The starting design is a nanobody (VHH) of 121 residues, modelled against a rhodanese domain-containing protein from Alphaproteobacteria. It sits mainly on the target's N-terminal segment and the helix that follows.

Target sequence: MAEMLTLAALAAHPERFHLIDVRDAEDYAAAHVTGAVHIPLADLEARRVDIPPGKTPVTICGKGGGRSAEGAGMLRKHDHPDALWLEGGTTGWLAQNP

Starting design: QVQLVESGGGLVQAGGSLRLSCAASGFTSSIIEMGWYRQAPGKQRELVAAISSKGITAYADFVKGRFTISRGNAKNTVYLQMNSLSVEDTAVYYCATLGLPGPSLPFRYYWGQGTQVTVSS

Structure prediction before any mutation:
Amino acid sequence: MAEMLTLAALAAHPERFHLIDVRDAEDYAAAHVTGAVHIPLADLEARRVDIPPGKTPVTICGKGGGRSAEGAGMLRKHDHPDALWLEGGTTGWLAQNP
Amino acid sequence: QVQLVESGGGLVQAGGSLRLSCAASGFTSSIIEMGWYRQAPGKQRELVAAISSKGITAYADFVKGRFTISRGNAKNTVYLQMNSLSVEDTAVYYCATLGLPGPSLPFRYYWGQGTQVTVSS
């Protein structure tokens, strides 16, 4: 099971994380966490090489868990053993954007 | 080298209080967050409370104002004050840190061994 990053930890240290929105393109275009890059879940495994070293990858979906936990788990099985998924997803972050 | 030491667990009657403590050692820098998670038998480990290096706190919905996380005077020490305990709070409580202990260890969550909290009716 991939580990969850809390909204508080992201707010405190945004520079430490590489944010990846794994939702469909329409959802991403409508609203997303500031700074998140878009890699739909279906493409994430093939596009692992686009994830830069030096920051912890964090997958983000609409409400957290689900697709983002699946994406983080896949990344942990390959070259990103530190991958996390974001508590509350896009909805949670935008509601509490401190 | 990394070590998280929990204390303060035990048996308490419903309605009572406990204070859990955790001291983390082996971190040279870069602790982003410390927190408490719990796991009851047959259930998944779940967040209870967390506090970031900048003092931003997070609480699970089931806490409902009953628990308070705080940082101690000693570096890398956190407390969980647990009030109004009920039988549903019975679990093993784990201290966790998110951070980078040093050049030979990766950035990730590090976990303590857990401390048992048992609430009797």
């Amino acid at each position: 099971m991939a580990e969850m990053l809390t909204l508080a930890a992201l707010a405190a240290h945004p520079e430490r994380f590489h944010l990846i929105d794994v939702r469909d393109a329409e959802d991403y275009a409508a609203a997303h966490v500031t700074g998140a890059v878009h890699i739909p879940l279906a493409d994430l495994e093939a596009r692992r090489v686009d994830i830069p070293p030096g920051k912890t990858p964090v997958t983000i979906c609409g409400k957290g868990g689900g697709r983002s936990a699946e994406g983080a788990g896949m990344l942990r099985k390959h070259d990103h053993p530190d991958a996390l998924w974001l508590e509350g997803g896009t909805t949670g972050w935008l509601a509490q954007n401190p | 080298q990394v070590q998280l030491v929990e204390s303060g667990g035990g048996l308490v009657q419903a309605g009572g209080s406990l204070r859990l403590s955790c001291a983390a050692s082996g971190f040279t820098s870069s602790i982003i967050e410390m927190g408490w998670y719990r796991q009851a038998p047959g259930k998944q480990r779940e967040l209870v409370a967390a506090i970031s290096s900048k003092g931003i706190t997070a609480y699970a919905d089931f806490v409902k104002g009953r628990f308070t996380i705080s940082r101690g005077n000693a570096k890398n020490t956190v407390y969980l004050q647990m009030n109004s305990l009920s039988v549903e709070d019975t679990a093993v409580y784990y201290c966790a840190t998110l951070g980078l202990p040093g050049p030979s260890l990766p950035f990730r969550y590090y976990w303590g061994q857990g401390t048992q909290v048992t609430v009797s009716s």

All structures and effects on binding described here come from computational prediction, and none has been measured. Residues are numbered sequentially along each chain, without an antibody numbering scheme.

In CDR1, binder Glu33 hydrogen-bonds to target Thr6 and lies against Thr6 and Ala9, while binder Ile32 rests on target His13 and Arg16. In CDR2, Ser52 and Ile56 meet target Ala8, Ser53 hydrogen-bonds to target His13, and Lys54 to the backbone of target Ala12. In CDR3, Phe107 covers target Phe17 and Thr56, and Tyr109 reaches target Glu3, Met4 and Leu84. The framework contributes Leu47, against target Met4 and Thr6, and Trp111, hydrogen-bonded to target Glu3. Each variant is made from, and compared with, the best design so far, called the incumbent.

## Variant 1: Tyr109Trp

The predicted interaction between the target and the Tyr109Trp variant suffers. Tyrosine lies against target Glu3 and Leu84 and hydrogen-bonds to the Met4 backbone, whereas the tryptophan variant cannot be placed reliably. The larger indole ring may fit poorly in this space. The starting design remains the incumbent.

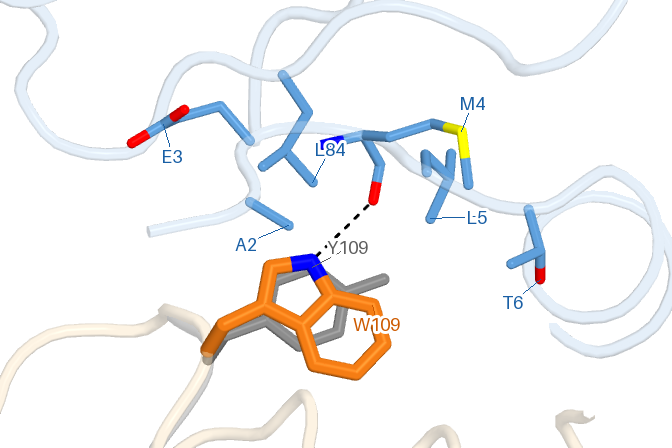
Tyr109Trp is shown with the old side chain in gray, the new one in orange, and target residues including Glu3, Met4 and Leu84 in blue. Each close-up shows one of several predicted models, with close polar atoms joined by dashes; the text follows the consensus of the predictions, so the two can differ.

## Variant 2: Ile56Leu

In this model, Ile56Leu appears to leave the binder about as good at binding the target as before. Isoleucine in CDR2 rests on target Ala8, while leucine only grazes Ala8 and Ala11. This alanine-rich helix face seems to accept either aliphatic shape. The substitution is not kept.

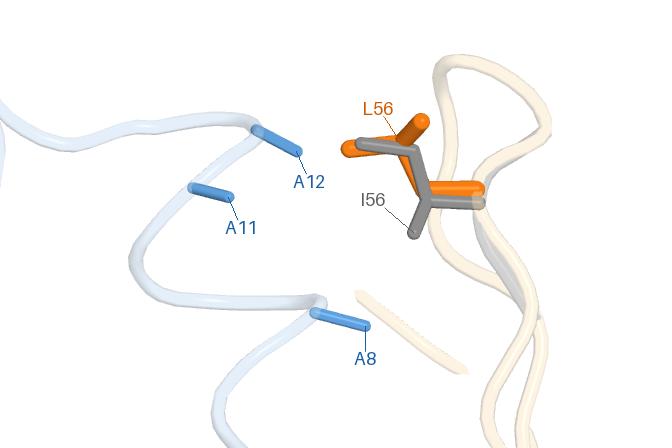
Ile56Leu is shown beside target Ala8, Ala11 and Ala12.

## Variant 3: Ala58Ser + Tyr109Asn

Introducing Ala58Ser + Tyr109Asn lowers the binder's predicted affinity. Ala58 makes only glancing contact with target Ala8, whereas Tyr109 engages target Glu3, Met4 and Leu84. The variant has no dependable bound arrangement. Asparagine may be too short to replace the ring, but its effect cannot be separated from that of the serine. Both are dropped.

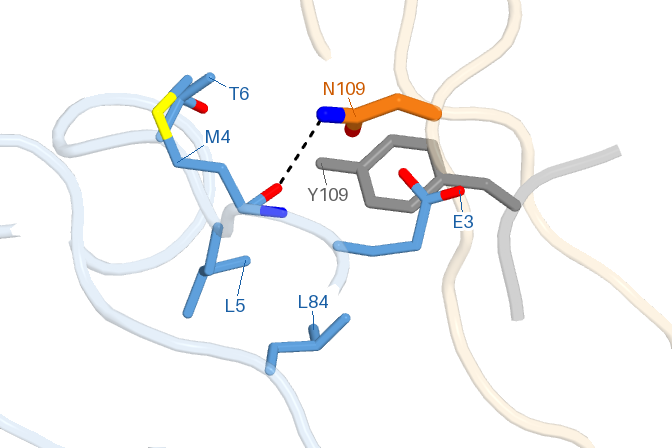
Tyr109Asn is shown near target Glu3, Met4 and Leu84.

## Variant 4: Ser30His + Glu33Phe

According to the prediction, Ser30His + Glu33Phe makes the binder far worse at holding the target. In CDR1, Ser30 only brushes target Arg16, but Glu33 forms a hydrogen bond to target Thr6 that a phenyl ring cannot supply. That loss is a plausible cause, although the substitutions come together and the new placement is uncertain. The incumbent stands.

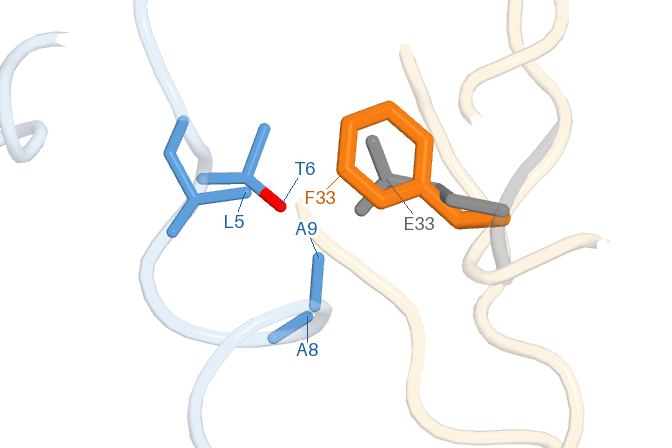
Glu33Phe is shown near target Thr6, Ala8 and Ala9, with the variant laid onto the earlier design's pose.

## Variant 5: Lys54Tyr

Lys54Tyr weakens the computed affinity for the target. Lysine lies along target Ala12 and hydrogen-bonds to its backbone, while tyrosine yields no well-defined complex. A rigid aromatic ring probably follows this part of the helix less readily than an aliphatic chain does. Lys54 stays.

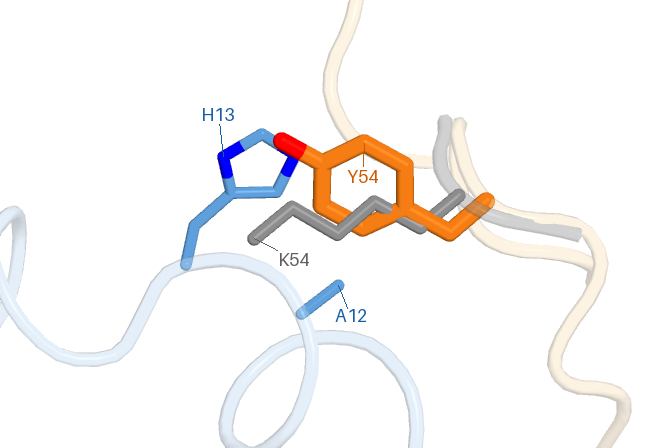
Lys54Tyr is shown beside target Ala12 and His13.

## Variant 6: Ser53Met

With Ser53Met, predicted binding moves downward. The serine hydrogen-bonds to target His13, and its replacement leaves the binder's position unresolved. Methionine is longer and lacks a hydroxyl, so either crowding or the loss of a polar partner for the histidine could be responsible. Ser53 stays.

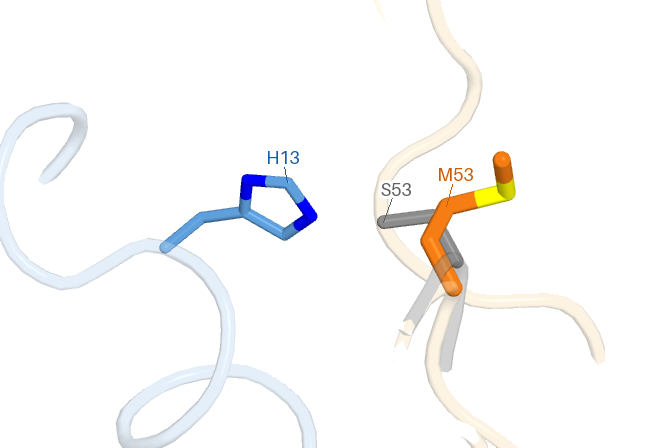
Ser53Met is shown beside target His13.

## Variant 7: Glu33Arg

The modelled interaction between the target and the Glu33Arg variant suffers greatly. Glutamate can accept a hydrogen bond from target Thr6, whereas arginine is a longer, positively charged donor, and no convincing complex emerges with it. This single substitution shows that position 33 is sensitive in its own right. It is rejected.

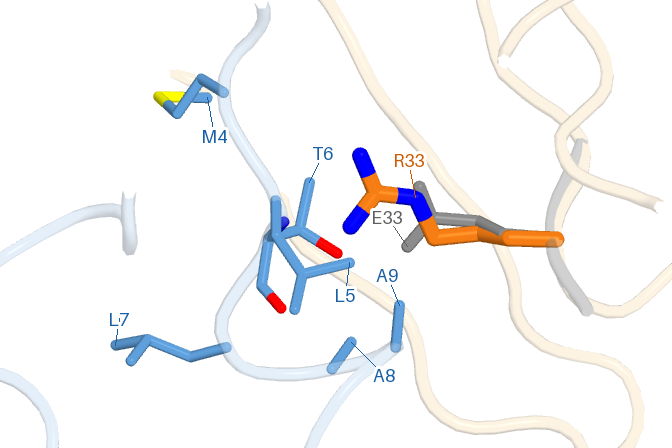
Glu33Arg is shown near target Met4 through Ala9, with the variant superimposed on the earlier design's pose.

## Variant 8: Glu33Leu

In this model, Glu33Leu appears to leave the binder much worse at binding the target. The contacts with target Thr6 and Ala9 give way to an uncertain placement. Leucine brings neither a positive charge nor a large ring, which suggests that losing the carboxylate is itself costly. Glu33 stays.

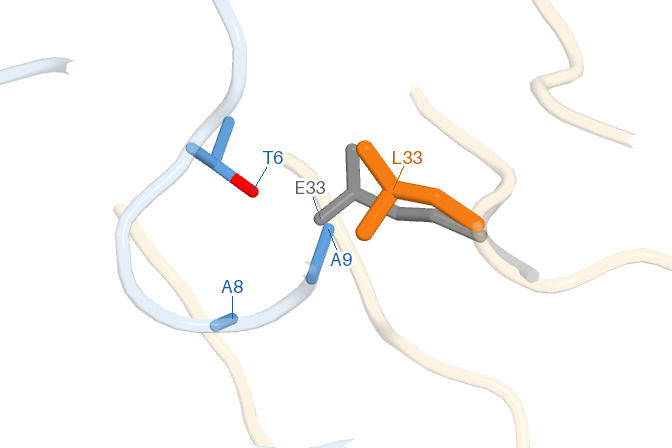
Glu33Leu is shown beside target Thr6, Ala8 and Ala9.

## Variant 9: Lys54Ile + Tyr109Arg

Introducing Lys54Ile + Tyr109Arg keeps the expected affinity roughly level. Ile54 still rests on target Ala12 but loses the backbone hydrogen bond. Arg109 does the converse, retaining the hydrogen bond to the target Met4 backbone while giving up packing against Glu3 and Leu84. Each position may preserve enough of its role, though opposing effects could also cancel. Neither substitution is adopted.

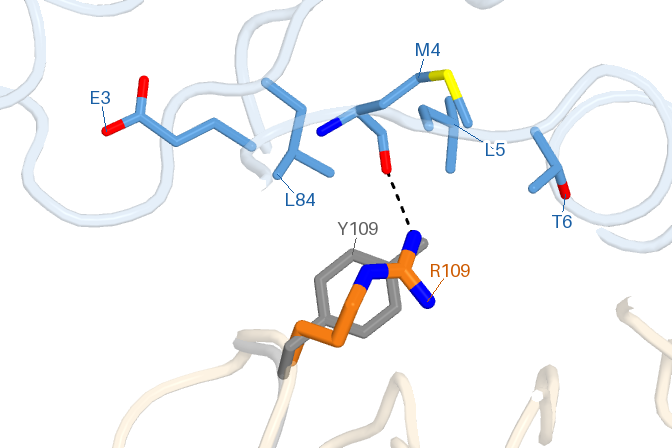
Tyr109Arg is shown near target Glu3, Met4 and Leu84.

## Variant 10: Leu100Pro

According to the prediction, Leu100Pro makes the binder better at holding the target. This CDR3 leucine has no persistent target contact, and proline only skims target Arg16. Elsewhere, binder Tyr109 loses its packing against target Leu84. These contacts do not explain the gain, which might instead reflect a change in the loop's shape. The variant becomes the incumbent.

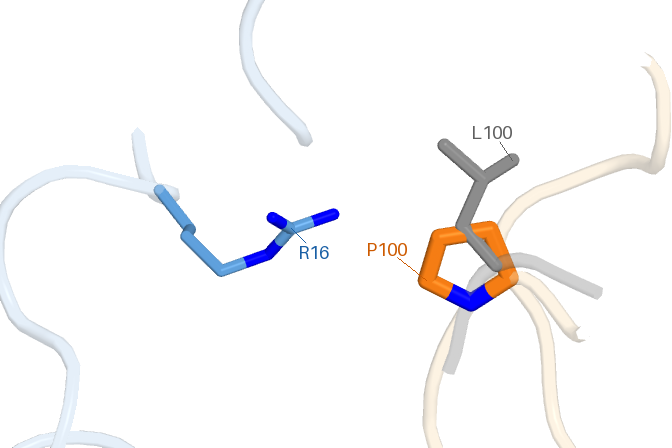
Leu100Pro is shown near target Arg16.

## Variant 11: Ser52Thr + Phe107Leu

Ser52Thr + Phe107Leu improves the predicted affinity. In the incumbent, Ser52 only grazes target Ala8 and Ala12, and threonine, with its extra methyl group, settles against both. Phe107 spans target Arg16, Phe17 and Thr56, whereas leucine concentrates on Phe17. Binder Glu33 also loses its packing against target Ala9. Closer coverage of the alanines or an easier fit beside Phe17 could account for the gain, and the pair is carried forward together.

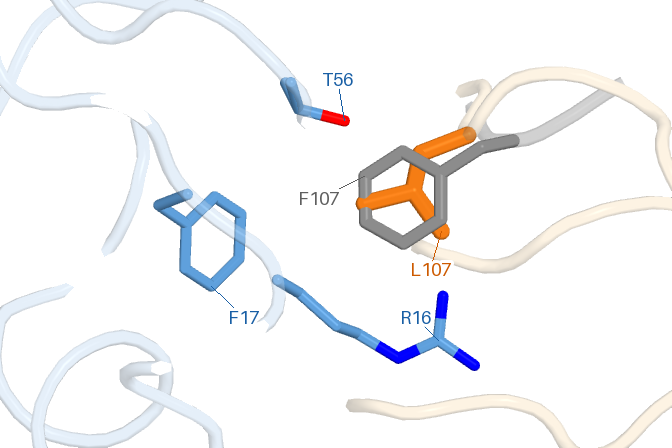
Phe107Leu is shown beside target Arg16, Phe17 and Thr56.

## Variant 12: Tyr109Phe

The computed interaction between the target and the Tyr109Phe variant benefits. Tyrosine in this incumbent again lies against both target Glu3 and Leu84. Phenylalanine preserves that packing while shedding the hydroxyl and its hydrogen bond to the Met4 backbone. The bond appears dispensable when the ring remains, perhaps because it does not repay the cost of taking the hydroxyl out of water. Phe109 joins the incumbent.

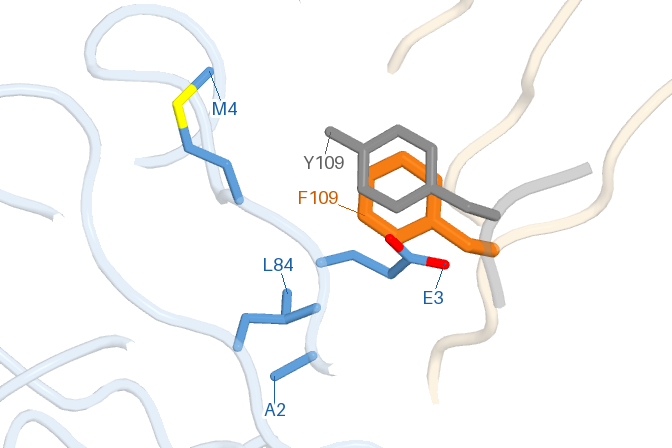
Tyr109Phe is shown near target Ala2, Glu3, Met4 and Leu84.

## Variant 13: Arg108Lys

With Arg108Lys, predicted binding shows no clear shift. Neither side chain keeps a lasting contact with the target from this CDR3 position, and both are positively charged, so the interface probably sees little difference. Arg108 is retained.

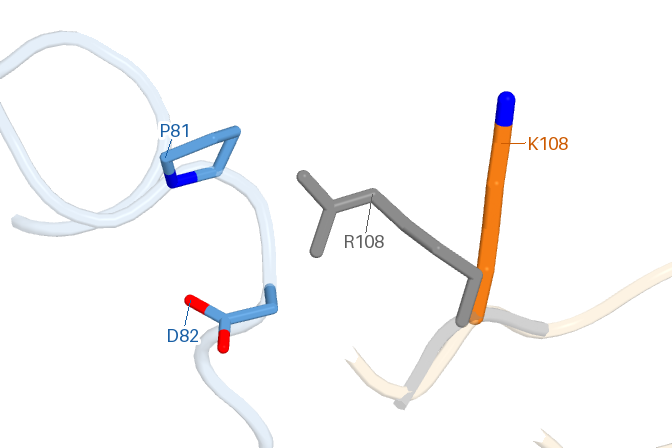
Arg108Lys is shown with target Pro81 and Asp82.

## Variant 14: Glu33Tyr + Ala58Val

Introducing Glu33Tyr + Ala58Val sharply lowers the modelled affinity. Beforehand, Glu33 hydrogen-bonds to target Thr6 and Ala58 lightly touches target Ala8. Afterward, the complex is too uncertain for contacts to be assigned. The result matches the other replacements of Glu33, although valine may contribute. Both substitutions are discarded.

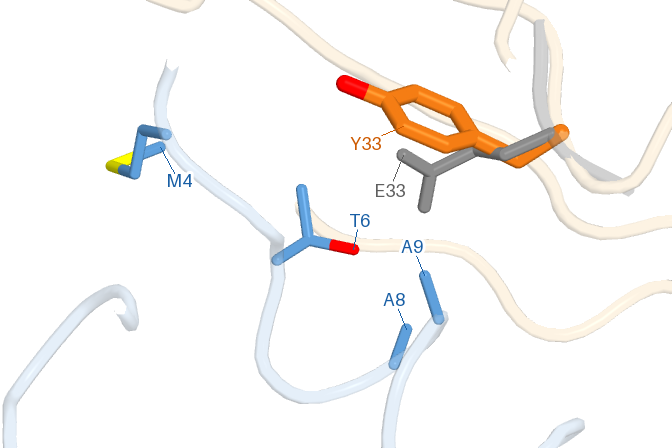
Glu33Tyr is shown near target Met4, Thr6, Ala8 and Ala9, with the variant overlaid on the earlier design's pose.

## Variant 15: Thr52Ser + Leu107Phe

In this model, Thr52Ser + Leu107Phe appears to leave the binder far worse at binding the target. It reverses variant 11, now with Phe109 present. Serine gives up the packing against target Ala8 and Ala12, keeping only a faint touch on Ala12. Phe107 adds target Thr56 to the Arg16 and Phe17 contacts that leucine makes in this incumbent, and binder Phe109 gains target Met4.

Broader CDR3 contact therefore does not guarantee a better prediction. Thr52 and Leu107 are retained, with their separate contributions still unknown.

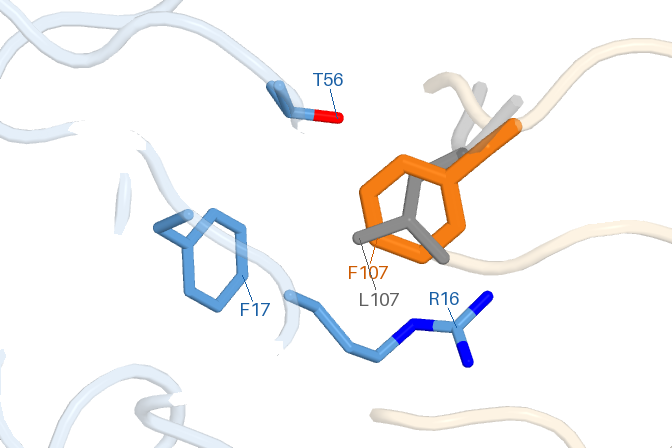
Leu107Phe is shown beside target Arg16, Phe17 and Thr56.

## Variant 16: Glu33Met + Lys54Val

According to the prediction, Glu33Met + Lys54Val makes the binder much worse at holding the target. The side chains that hydrogen-bond to target Thr6 and the Ala12 backbone both become nonpolar, and no trustworthy placement results. Since isoleucine at position 54 is tolerated in variant 9, the loss of Glu33 is the likelier cause, though it is not isolated here. The incumbent is unchanged.

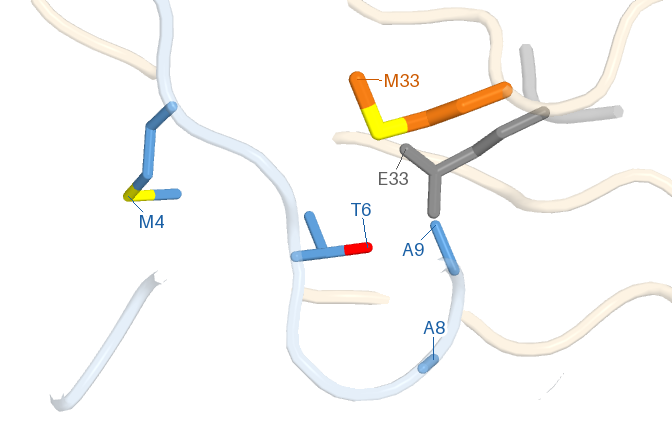
Glu33Met is shown near target Met4, Thr6, Ala8 and Ala9.

## Variant 17: Pro100Gly

Pro100Gly leaves the predicted affinity about as it is. The faint contact with target Arg16 disappears, and binder Ile32 trades target Arg16 for Phe17. In CDR3, Leu105 gains a backbone hydrogen bond to target Arg16, and Pro106 meets target Gly54. Because flexible glycine does about as well as proline, rigidity alone is an unlikely explanation for variant 10, and removing the leucine may matter more. Pro100 stays.

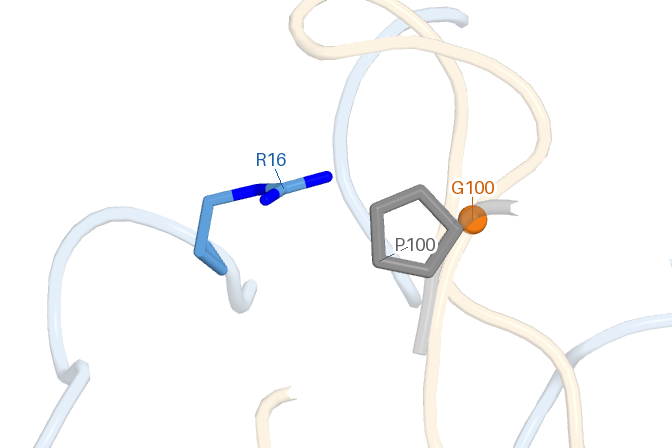
Pro100Gly is shown near target Arg16.

## Variant 18: Ile56Leu + Gly99Ala

With Ile56Leu + Gly99Ala, predicted binding moves upward. Packing at position 56 shifts from target Ala8 and Ala12 to Ala11 and Ala12, while position 99 in CDR3 has no sustained target contact before or after. Elsewhere, binder Lys54, Ala58 and Pro106 gain contact with target His13, Thr6 and Gly54, respectively, and binder Ile32 leaves target Arg16.

Ile56Leu alone is neutral in the starting design, so alanine may help indirectly by shaping CDR3. The background has since changed, however, and neither substitution can take sole credit. Both are kept.

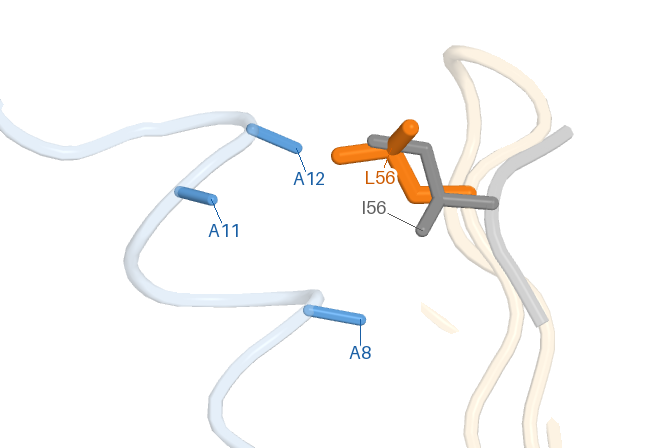
Ile56Leu is shown beside target Ala8, Ala11 and Ala12.

## The resulting design

Variant 18 is the best design overall. It carries Ser52Thr + Ile56Leu + Gly99Ala + Leu100Pro + Phe107Leu + Tyr109Phe and is predicted to bind far better than the starting design, with a confidently modelled interface.

Final sequence: QVQLVESGGGLVQAGGSLRLSCAASGFTSSIIEMGWYRQAPGKQRELVAAITSKGLTAYADFVKGRFTISRGNAKNTVYLQMNSLSVEDTAVYYCATLAPPGPSLPLRFYWGQGTQVTVSS

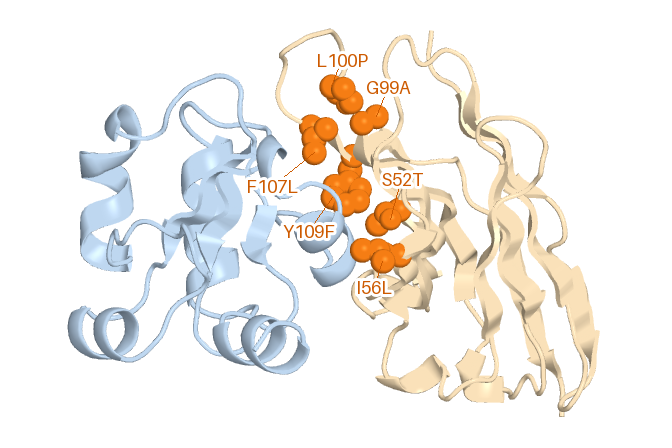
The whole final complex is shown with the target in pale blue, the binder in pale orange, and side chains that differ from the start as orange spheres.

Above all, the predictions favor glutamate at binder position 33, hydrogen-bonded to target Thr6. Every variant that replaces it, whether with an aromatic, aliphatic or basic residue, fares far worse. Along the target helix, they favor modest nonpolar surfaces over Ala8, Ala11 and Ala12, supplied by binder Thr52 and Leu56. Beside these, the small polar Ser53 hydrogen-bonds to target His13 and the flexible Lys54 to the target Ala12 backbone.

In CDR3, the predictions favor Leu107 against target Arg16 and Phe17, tested only together with Thr52, and a plain phenyl ring at position 109 against target Glu3 and Leu84. Proline or glycine suits position 100, and Ala99 is favored in company with Leu56, although these positions make little or no direct contact from the loop at 99 and 100. The changes to avoid are replacing Glu33, placing methionine at 53, tyrosine at 54 or tryptophan at 109, and restoring Ser52 and Phe107 together.